# Side-chain swaps in a nanobody against a four helix bundle protein

A phenylalanine on a helix, with a lysine one turn before it and an aspartate one turn after, marks this site on the four helix bundle protein of a Chloroflexota bacterium. All structures and changes in binding described here are computed, not measured.

Target sequence: MYQKALFLYDLTWEDCGHLLKDRRGKEVAAQLIRSVGAISANIEEGYGRGYGKDYAYRLRIAQGEARESRGWYWRGRKLLPAEVLDHRLKLLSEIVAMLVPNIKKQRNYKSK

Starting nanobody (VHH) sequence: QVQLQESGGGLVQAGGSLRLSCAASGSIFRIIMMGWYRQAPGKLRELVAAITSRGITYYADSVKGRFTISRDNAKNTVYLQMNSLKAEDTAVYYCNAQVTIEGERRVYWGQGTQVTVSS

Here is the predicted structure of the unmutated complex.
Amino acid sequence: MYQKALFLYDLTWEDCGHLLKDRRGKEVAAQLIRSVGAISANIEEGYGRGYGKDYAYRLRIAQGEARESRGWYWRGRKLLPAEVLDHRLKLLSEIVAMLVPNIKKQRNYKSK
Amino acid sequence: QVQLQESGGGLVQAGGSLRLSCAASGSIFRIIMMGWYRQAPGKLRELVAAITSRGITYYADSVKGRFTISRDNAKNTVYLQMNSLKAEDTAVYYCNAQVTIEGERRVYWGQGTQVTVSS
């Protein structure tokens, strides 16, 4: 999930360069840089805190950012080719799908 | 306009290796991403490996550690080195490129190359 979030961010960086060419795309680009970047950033922060509820908390934040990122891509849909948009939305859905079981696993983790 | 030329598919025994190549050619363009998808009969097309213009790589979990994607920027060519092949790697492999041409985003697909892994 972390590697996929990094891969997505690099694509989002390029998408944002394209979106900035339209005045309506400026807000979408600003939000995507923040929200897609926050996915990997929260996974990094959670990993540094170790297993358990602290990691689950950070992963839940990353999940929220992934869901928000799908929303911003959708809001900008008319400024991107449909195939590019579909690709990004699918990557984000895959990231959410990978986060869900990890959050559950970490919430149930118990050290002795 | 951009064209993708695939090569390197074929029949190989399990445990063997293949190297796929995909060369992008055509009008002046900037590559955002190139990669490989695969589709087995009765299954959805899936992303196998990809590399961005800045060299960030992605691998599907099923191929991680066995496949390596690499790029020759001078030739606009991406390679997929497939080692330790398994029967489940049997599929049609499609090259995919996302590019920018004169400020417009375009997506191109290769025609596909068959990879068959016999047990």

Numbering runs sequentially along each chain and follows no antibody scheme. At the start, that phenylalanine, target Phe7, is surrounded by binder Met33, Ala50, Thr52, Ile56 and Tyr58. Arginines from the three binding loops, CDR1 to CDR3, pair with target Glu14, Asp10 and Asp15, while CDR3 and the framework also reach target Glu83, His87 and Arg88. Each trial modifies the incumbent, the best design so far, and is compared with it.

## Trial 1: tyrosine 58 to glutamate

Swapping tyrosine 58 to glutamate in CDR2 is predicted to boost binding greatly. The tyrosine hydrogen-bonds to target Lys4; glutamate forms a salt bridge there and still touches target Phe7. Charge pairing probably explains the gain, which comes although binder Tyr37 loses its hydrogen bond to target His87. The variant becomes the incumbent.

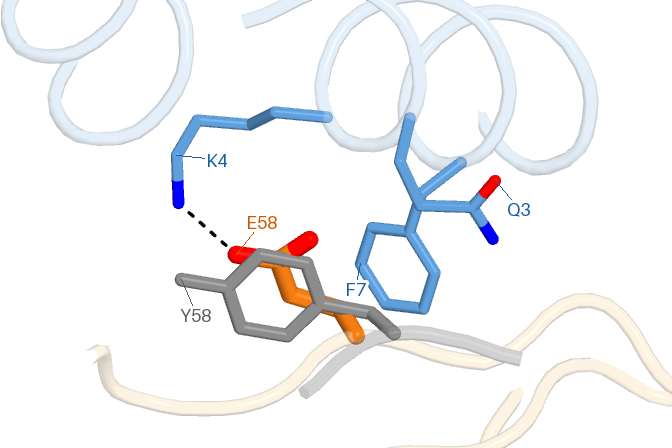
Tyrosine 58 (old, gray) to glutamate (new, orange) is shown with target Gln3, Lys4 and Phe7 (blue). Dashes in these pictures mark polar contacts in a single prediction; some don't hold up in repeat predictions, and the text doesn't count them.

## Trial 2: threonine 52 to isoleucine

With threonine 52 to isoleucine in CDR2, the modelled interface deteriorates sharply. Threonine sits against target Phe7, Asp10 and Leu11 and hydrogen-bonds to the aspartate. The variant cannot be placed reliably, but losing a hydroxyl and adding nonpolar bulk beside a carboxylate is a plausible cause.

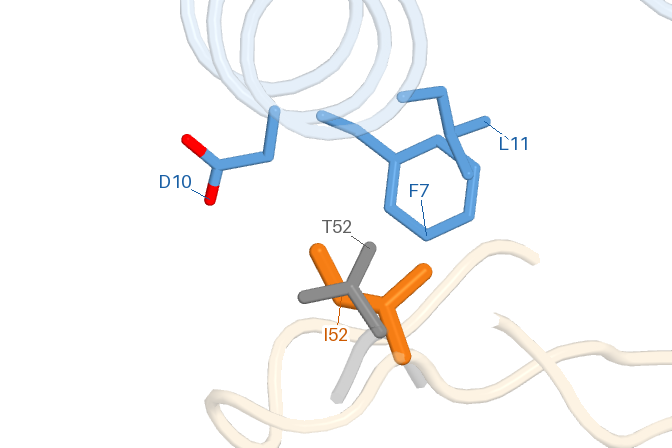
Threonine 52 to isoleucine appears with target Phe7, Asp10 and Leu11.

## Trial 3: isoleucine 56 to glutamine, arginine 105 to lysine

Together, isoleucine 56 to glutamine (CDR2) and arginine 105 to lysine (CDR3) are expected to hurt. Glutamine stays against target Phe7 and Asp10 and adds Leu6. Lysine keeps the salt bridge to target Asp15 but loses arginine's hydrogen bond to the Glu14 backbone. Binder Arg54 and Thr57 also lose their polar links to target Asp10 and Gln3. Neither swap can be blamed alone.

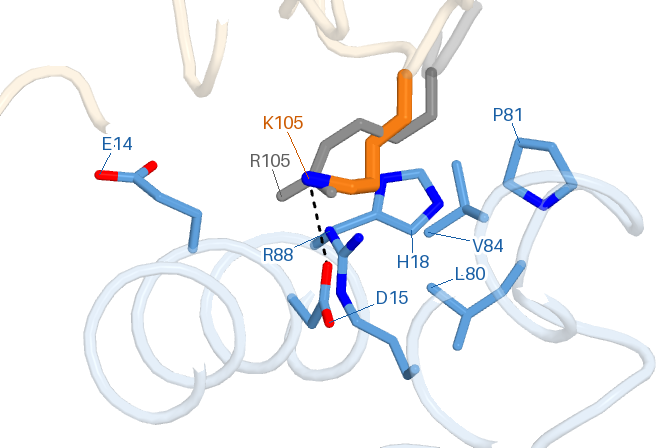
Arginine 105 to lysine is drawn near target Glu14, Asp15, His18 and Arg88.

## Trial 4: arginine 54 to glutamate

Changing arginine 54 to glutamate in CDR2 is predicted to diminish binding severely. Arginine forms a salt bridge with target Asp10, so the reversal probably sets two negative charges against each other. No dependable model of the complex emerges to confirm this.

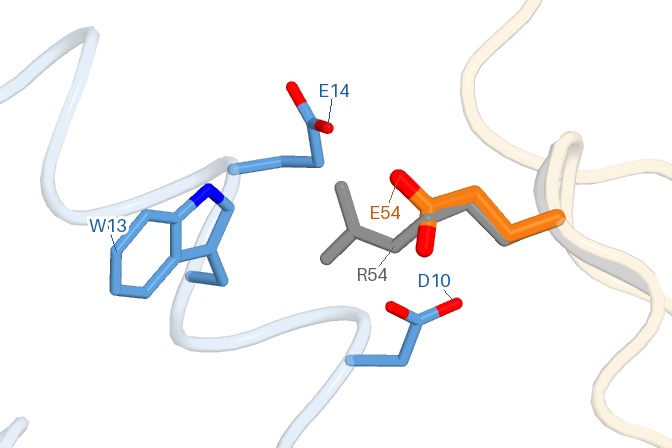
Arginine 54 to glutamate is overlaid on the incumbent's pose, beside target Asp10, Trp13 and Glu14.

## Trial 5: glutamine 98 to proline

The swap of glutamine 98 to proline in CDR3 is expected to hurt badly. Glutamine hydrogen-bonds to target Arg88. Proline's side chain cannot do so and may also distort the base of the loop, although the variant's placement is too uncertain to tell.

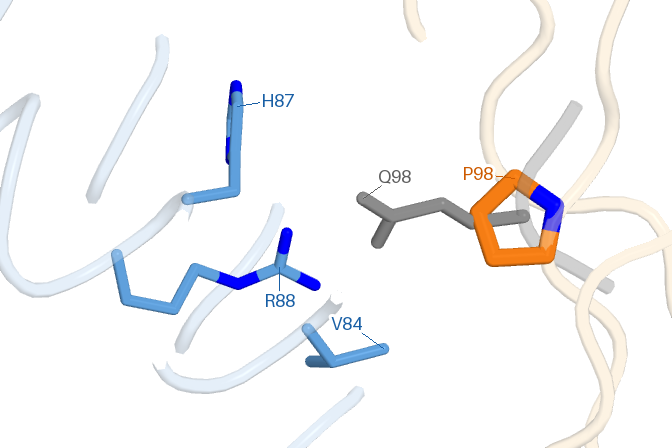
Glutamine 98 to proline is shown with target Val84, His87 and Arg88.

## Trial 6: arginine 105 to glutamine

Predicted binding is essentially unchanged by arginine 105 to glutamine. The salt bridge to target Asp15 becomes a hydrogen bond, and the bond to the target Glu14 backbone goes, but a positive charge no longer lies near target Arg88. These effects may cancel, and the incumbent stays.

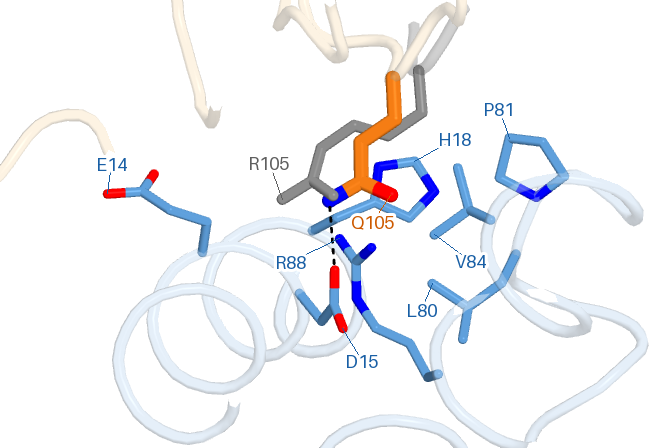
Arginine 105 to glutamine appears among target Asp15, Pro81, Val84 and Arg88.

## Trial 7: methionine 33 to isoleucine

Carrying methionine 33 to isoleucine in CDR1, the nanobody is predicted to bind far more weakly. Methionine spans target Phe7, Leu11 and His87, whereas isoleucine reaches only the first two. Its branch next to the backbone may fit this spot poorly.

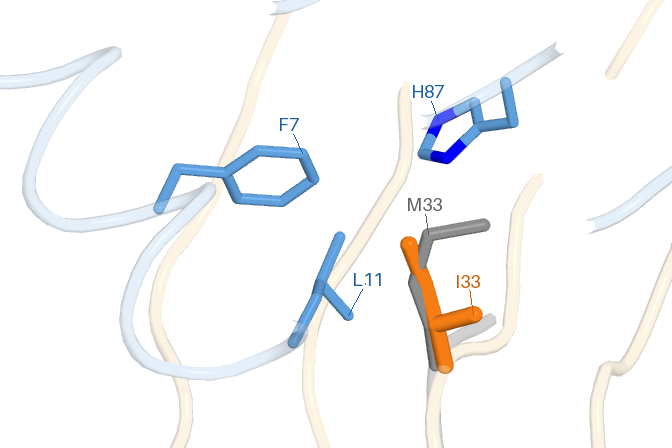
Methionine 33 to isoleucine is drawn with target Phe7, Leu11 and His87.

## Trial 8: arginine 54 to histidine

Swapping arginine 54 to histidine is expected neither to help nor to hurt, and is not kept. Histidine remains against target Asp10, with a hydrogen bond replacing the salt bridge. A positive charge therefore seems dispensable here.

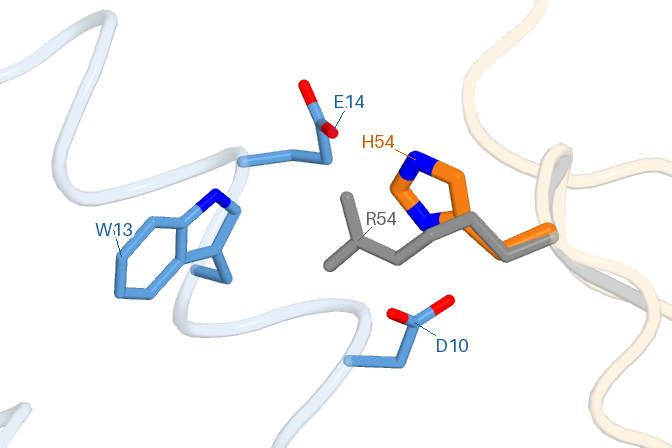
Arginine 54 to histidine is shown beside target Asp10, Trp13 and Glu14.

## Trial 9: arginine 54 to lysine, isoleucine 56 to leucine

The modelled interface holds level with arginine 54 to lysine plus isoleucine 56 to leucine. Lysine touches target Asp10 without a salt bridge, and leucine covers target Phe7 and Asp10 as isoleucine does. Binder Gln98 gains contact with target Val84, while binder Thr57 loses its bond to target Gln3. The incumbent stands.

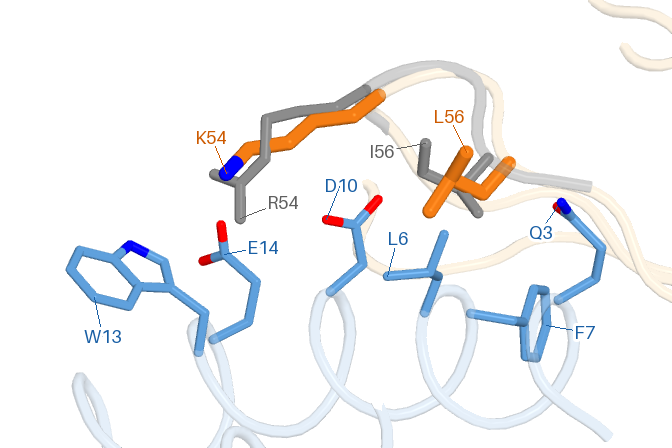
Arginine 54 to lysine and isoleucine 56 to leucine appear with target Phe7 and Asp10.

## Trial 10: methionine 33 to leucine

With methionine 33 to leucine, the design is predicted to bind about as tightly, and methionine stays. Leucine keeps target Phe7 and Leu11 and loses His87, exactly as isoleucine does, so the contacts do not explain their different outcomes. Shape may matter, since leucine branches farther from the backbone.

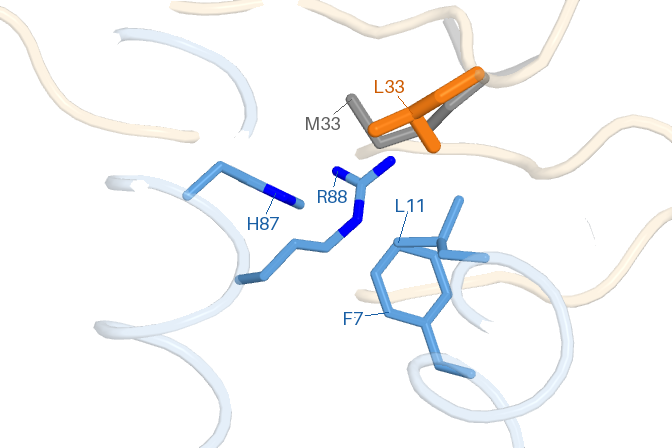
Methionine 33 to leucine is drawn with target Phe7, Leu11, His87 and Arg88.

## Trial 11: arginine 54 to serine, arginine 105 to threonine

Combining arginine 54 to serine with arginine 105 to threonine is predicted to boost binding. Serine hydrogen-bonds to target Asp10 in place of the salt bridge. Threonine gives up target Glu14 and Asp15, removes the like charge near Arg88, touches Val84 and makes a backbone hydrogen bond to His18.

Binder Glu102 and Glu104 now engage target Lys21, suggesting that CDR3 settles differently, although binder Met33 and Thr52 lose some packing. The contributions of the two swaps cannot be separated, and both enter the incumbent.

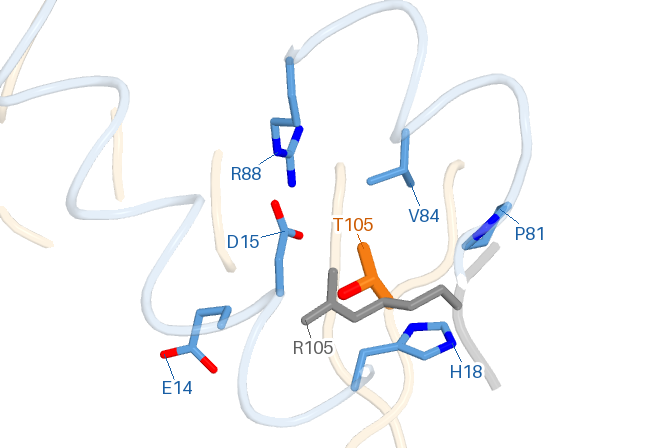
Arginine 105 to threonine is shown among target Asp15, His18, Val84 and Arg88.

## Trial 12: glutamine 98 to glycine

The modelled interface deteriorates greatly on changing glutamine 98 to glycine. As with proline, the side chain that bonds to target Arg88 is gone and no trustworthy binding geometry results. That shared loss suggests the bond matters, though glycine could also loosen the loop.

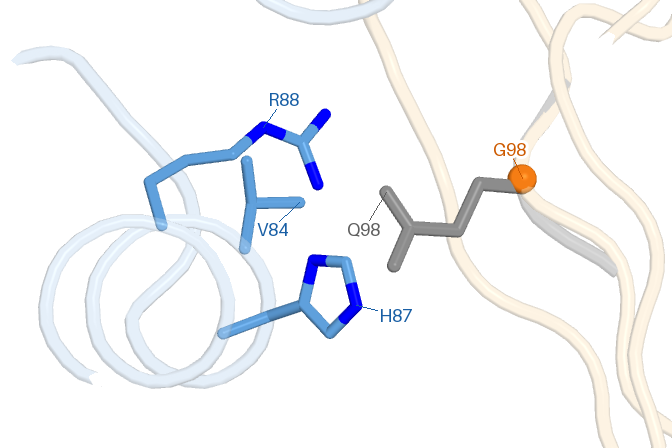
Glutamine 98 to glycine is overlaid on the incumbent's pose, near target Val84, His87 and Arg88.

## Trial 13: glutamate 102 to isoleucine, glutamate 104 to lysine

In CDR3, glutamate 102 to isoleucine with glutamate 104 to lysine is predicted to diminish binding sharply. Both positions let go of target Lys21: isoleucine finds no stable partner, and lysine only grazes target His18. Binder Thr105 also loses target His18 and Val84. An acidic loop probably suits the target lysine better, but neither swap is tested alone.

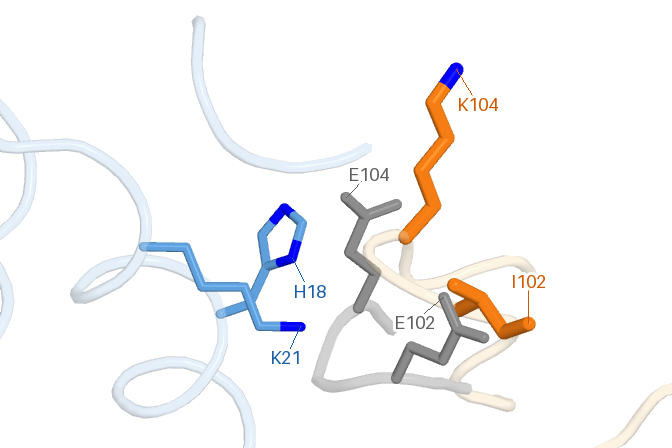
Glutamate 102 to isoleucine and glutamate 104 to lysine appear with target His18 and Lys21.

## Trial 14: isoleucine 56 to arginine

Changing isoleucine 56 to arginine is expected to make little difference. Arginine preserves packing against target Leu6 and Phe7 and adds a salt bridge to Asp10. Binder Thr57 loses its backbone bond to target Gln3, which may offset the gain. The swap is set aside.

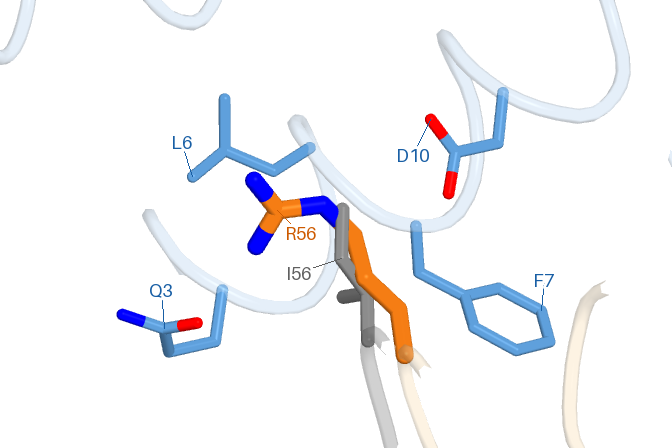
Isoleucine 56 to arginine is drawn with target Gln3, Leu6, Phe7 and Asp10.

## Trial 15: glutamate 58 to aspartate

With glutamate 58 to aspartate, the modelled interface improves. Aspartate retains the salt bridge to target Lys4 and contact with Phe7, but loses a hydrogen bond to the Lys4 backbone and lies near the like-charged target Glu94. These contacts do not account for the gain; perhaps the shorter chain sacrifices less freedom on binding. This design becomes the incumbent.

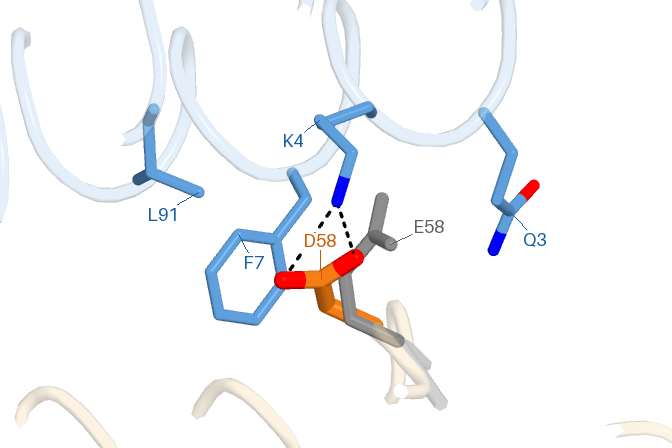
Glutamate 58 to aspartate is shown with target Gln3, Lys4, Phe7 and Leu91.

## Trial 16: arginine 30 to tyrosine, isoleucine 56 to arginine

Pairing arginine 30 to tyrosine in CDR1 with isoleucine 56 to arginine leaves predicted binding about the same. Tyrosine rests against target Glu14 without the former salt bridge, while binder Arg56 forms one with target Asp10. The backbone bond from binder Thr57 to target Gln3 again disappears. Neither swap is retained.

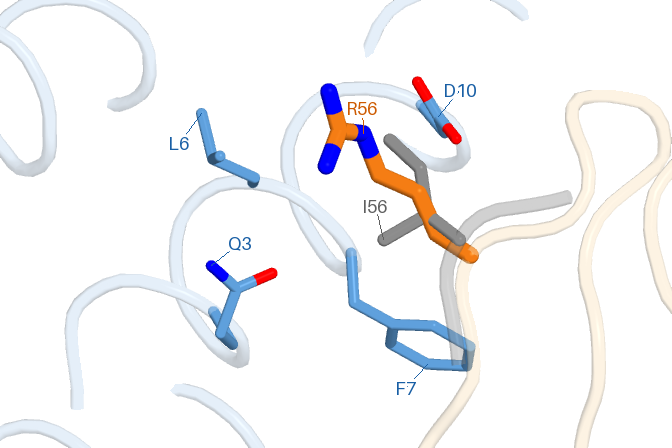
Isoleucine 56 to arginine appears beside target Gln3, Leu6, Phe7 and Asp10.

## Trial 17: threonine 57 to serine

No appreciable change in binding is predicted for threonine 57 to serine in CDR2. Of two hydrogen bonds to target Gln3, the one made by the binder backbone survives, suggesting that the side-chain bond adds little. The incumbent keeps threonine.

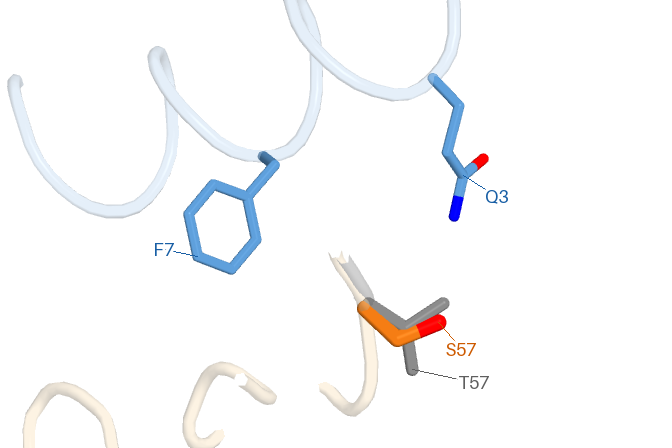
Threonine 57 to serine is drawn with target Gln3 and Phe7.

## Trial 18: threonine 52 to leucine, threonine 105 to glycine

With threonine 52 to leucine and threonine 105 to glycine, the nanobody is predicted to bind more weakly. Leucine adds contact with target Leu11 but forfeits the hydrogen bond to Asp10. Glycine merely brushes target His18 and Pro81, and binder Glu102 and Glu104 release target Lys21. Either swap could be responsible, and both are dropped.

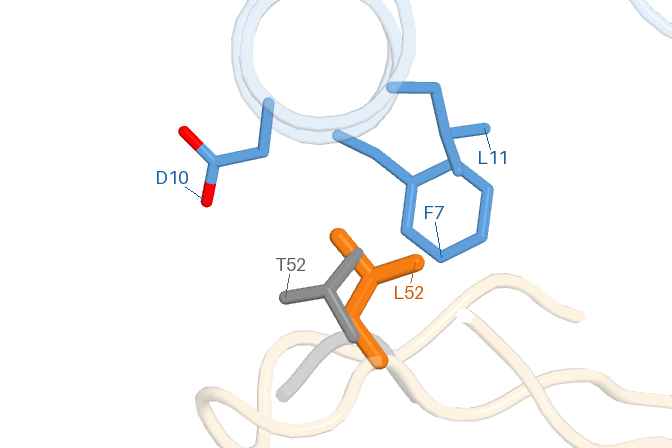
Threonine 52 to leucine is shown with target Phe7, Asp10 and Leu11.

## The final design and what the target favors

The best design is the incumbent from trial 15, predicted to bind far more tightly than the start through a confidently modelled interface. It carries arginine 54 to serine, tyrosine 58 to aspartate and arginine 105 to threonine.

Final sequence: QVQLQESGGGLVQAGGSLRLSCAASGSIFRIIMMGWYRQAPGKLRELVAAITSSGITDYADSVKGRFTISRDNAKNTVYLQMNSLKAEDTAVYYCNAQVTIEGETRVYWGQGTQVTVSS

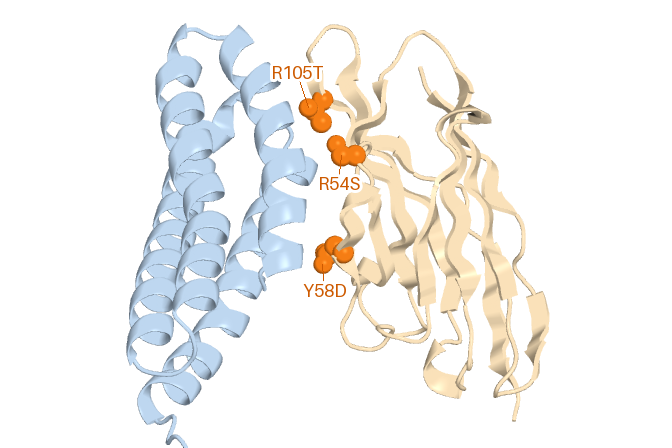
The final complex is shown with the target pale blue, the binder pale orange and side chains that differ from the start as orange spheres.

The predictions favor nonpolar packing around target Phe7 and Leu11, bordered by matched polar groups. On the binder, that means methionine or leucine at 33, threonine at 52 to hydrogen-bond with target Asp10, and an acid at 58, preferably aspartate, facing target Lys4. In CDR3 they favor Gln98 for target Arg88, and Glu102 and Glu104 together near target Lys21. Small hydroxyl side chains at binder positions 54 and 105, tested as a pair, do better than the arginines despite giving up salt bridges.

Binder positions 30, 56 and 57 appear more tolerant, and an added salt bridge from 56 brings no predicted benefit. The predictions argue against an acid at 54, isoleucine at 33, larger nonpolar residues at 52, and proline or glycine at 98.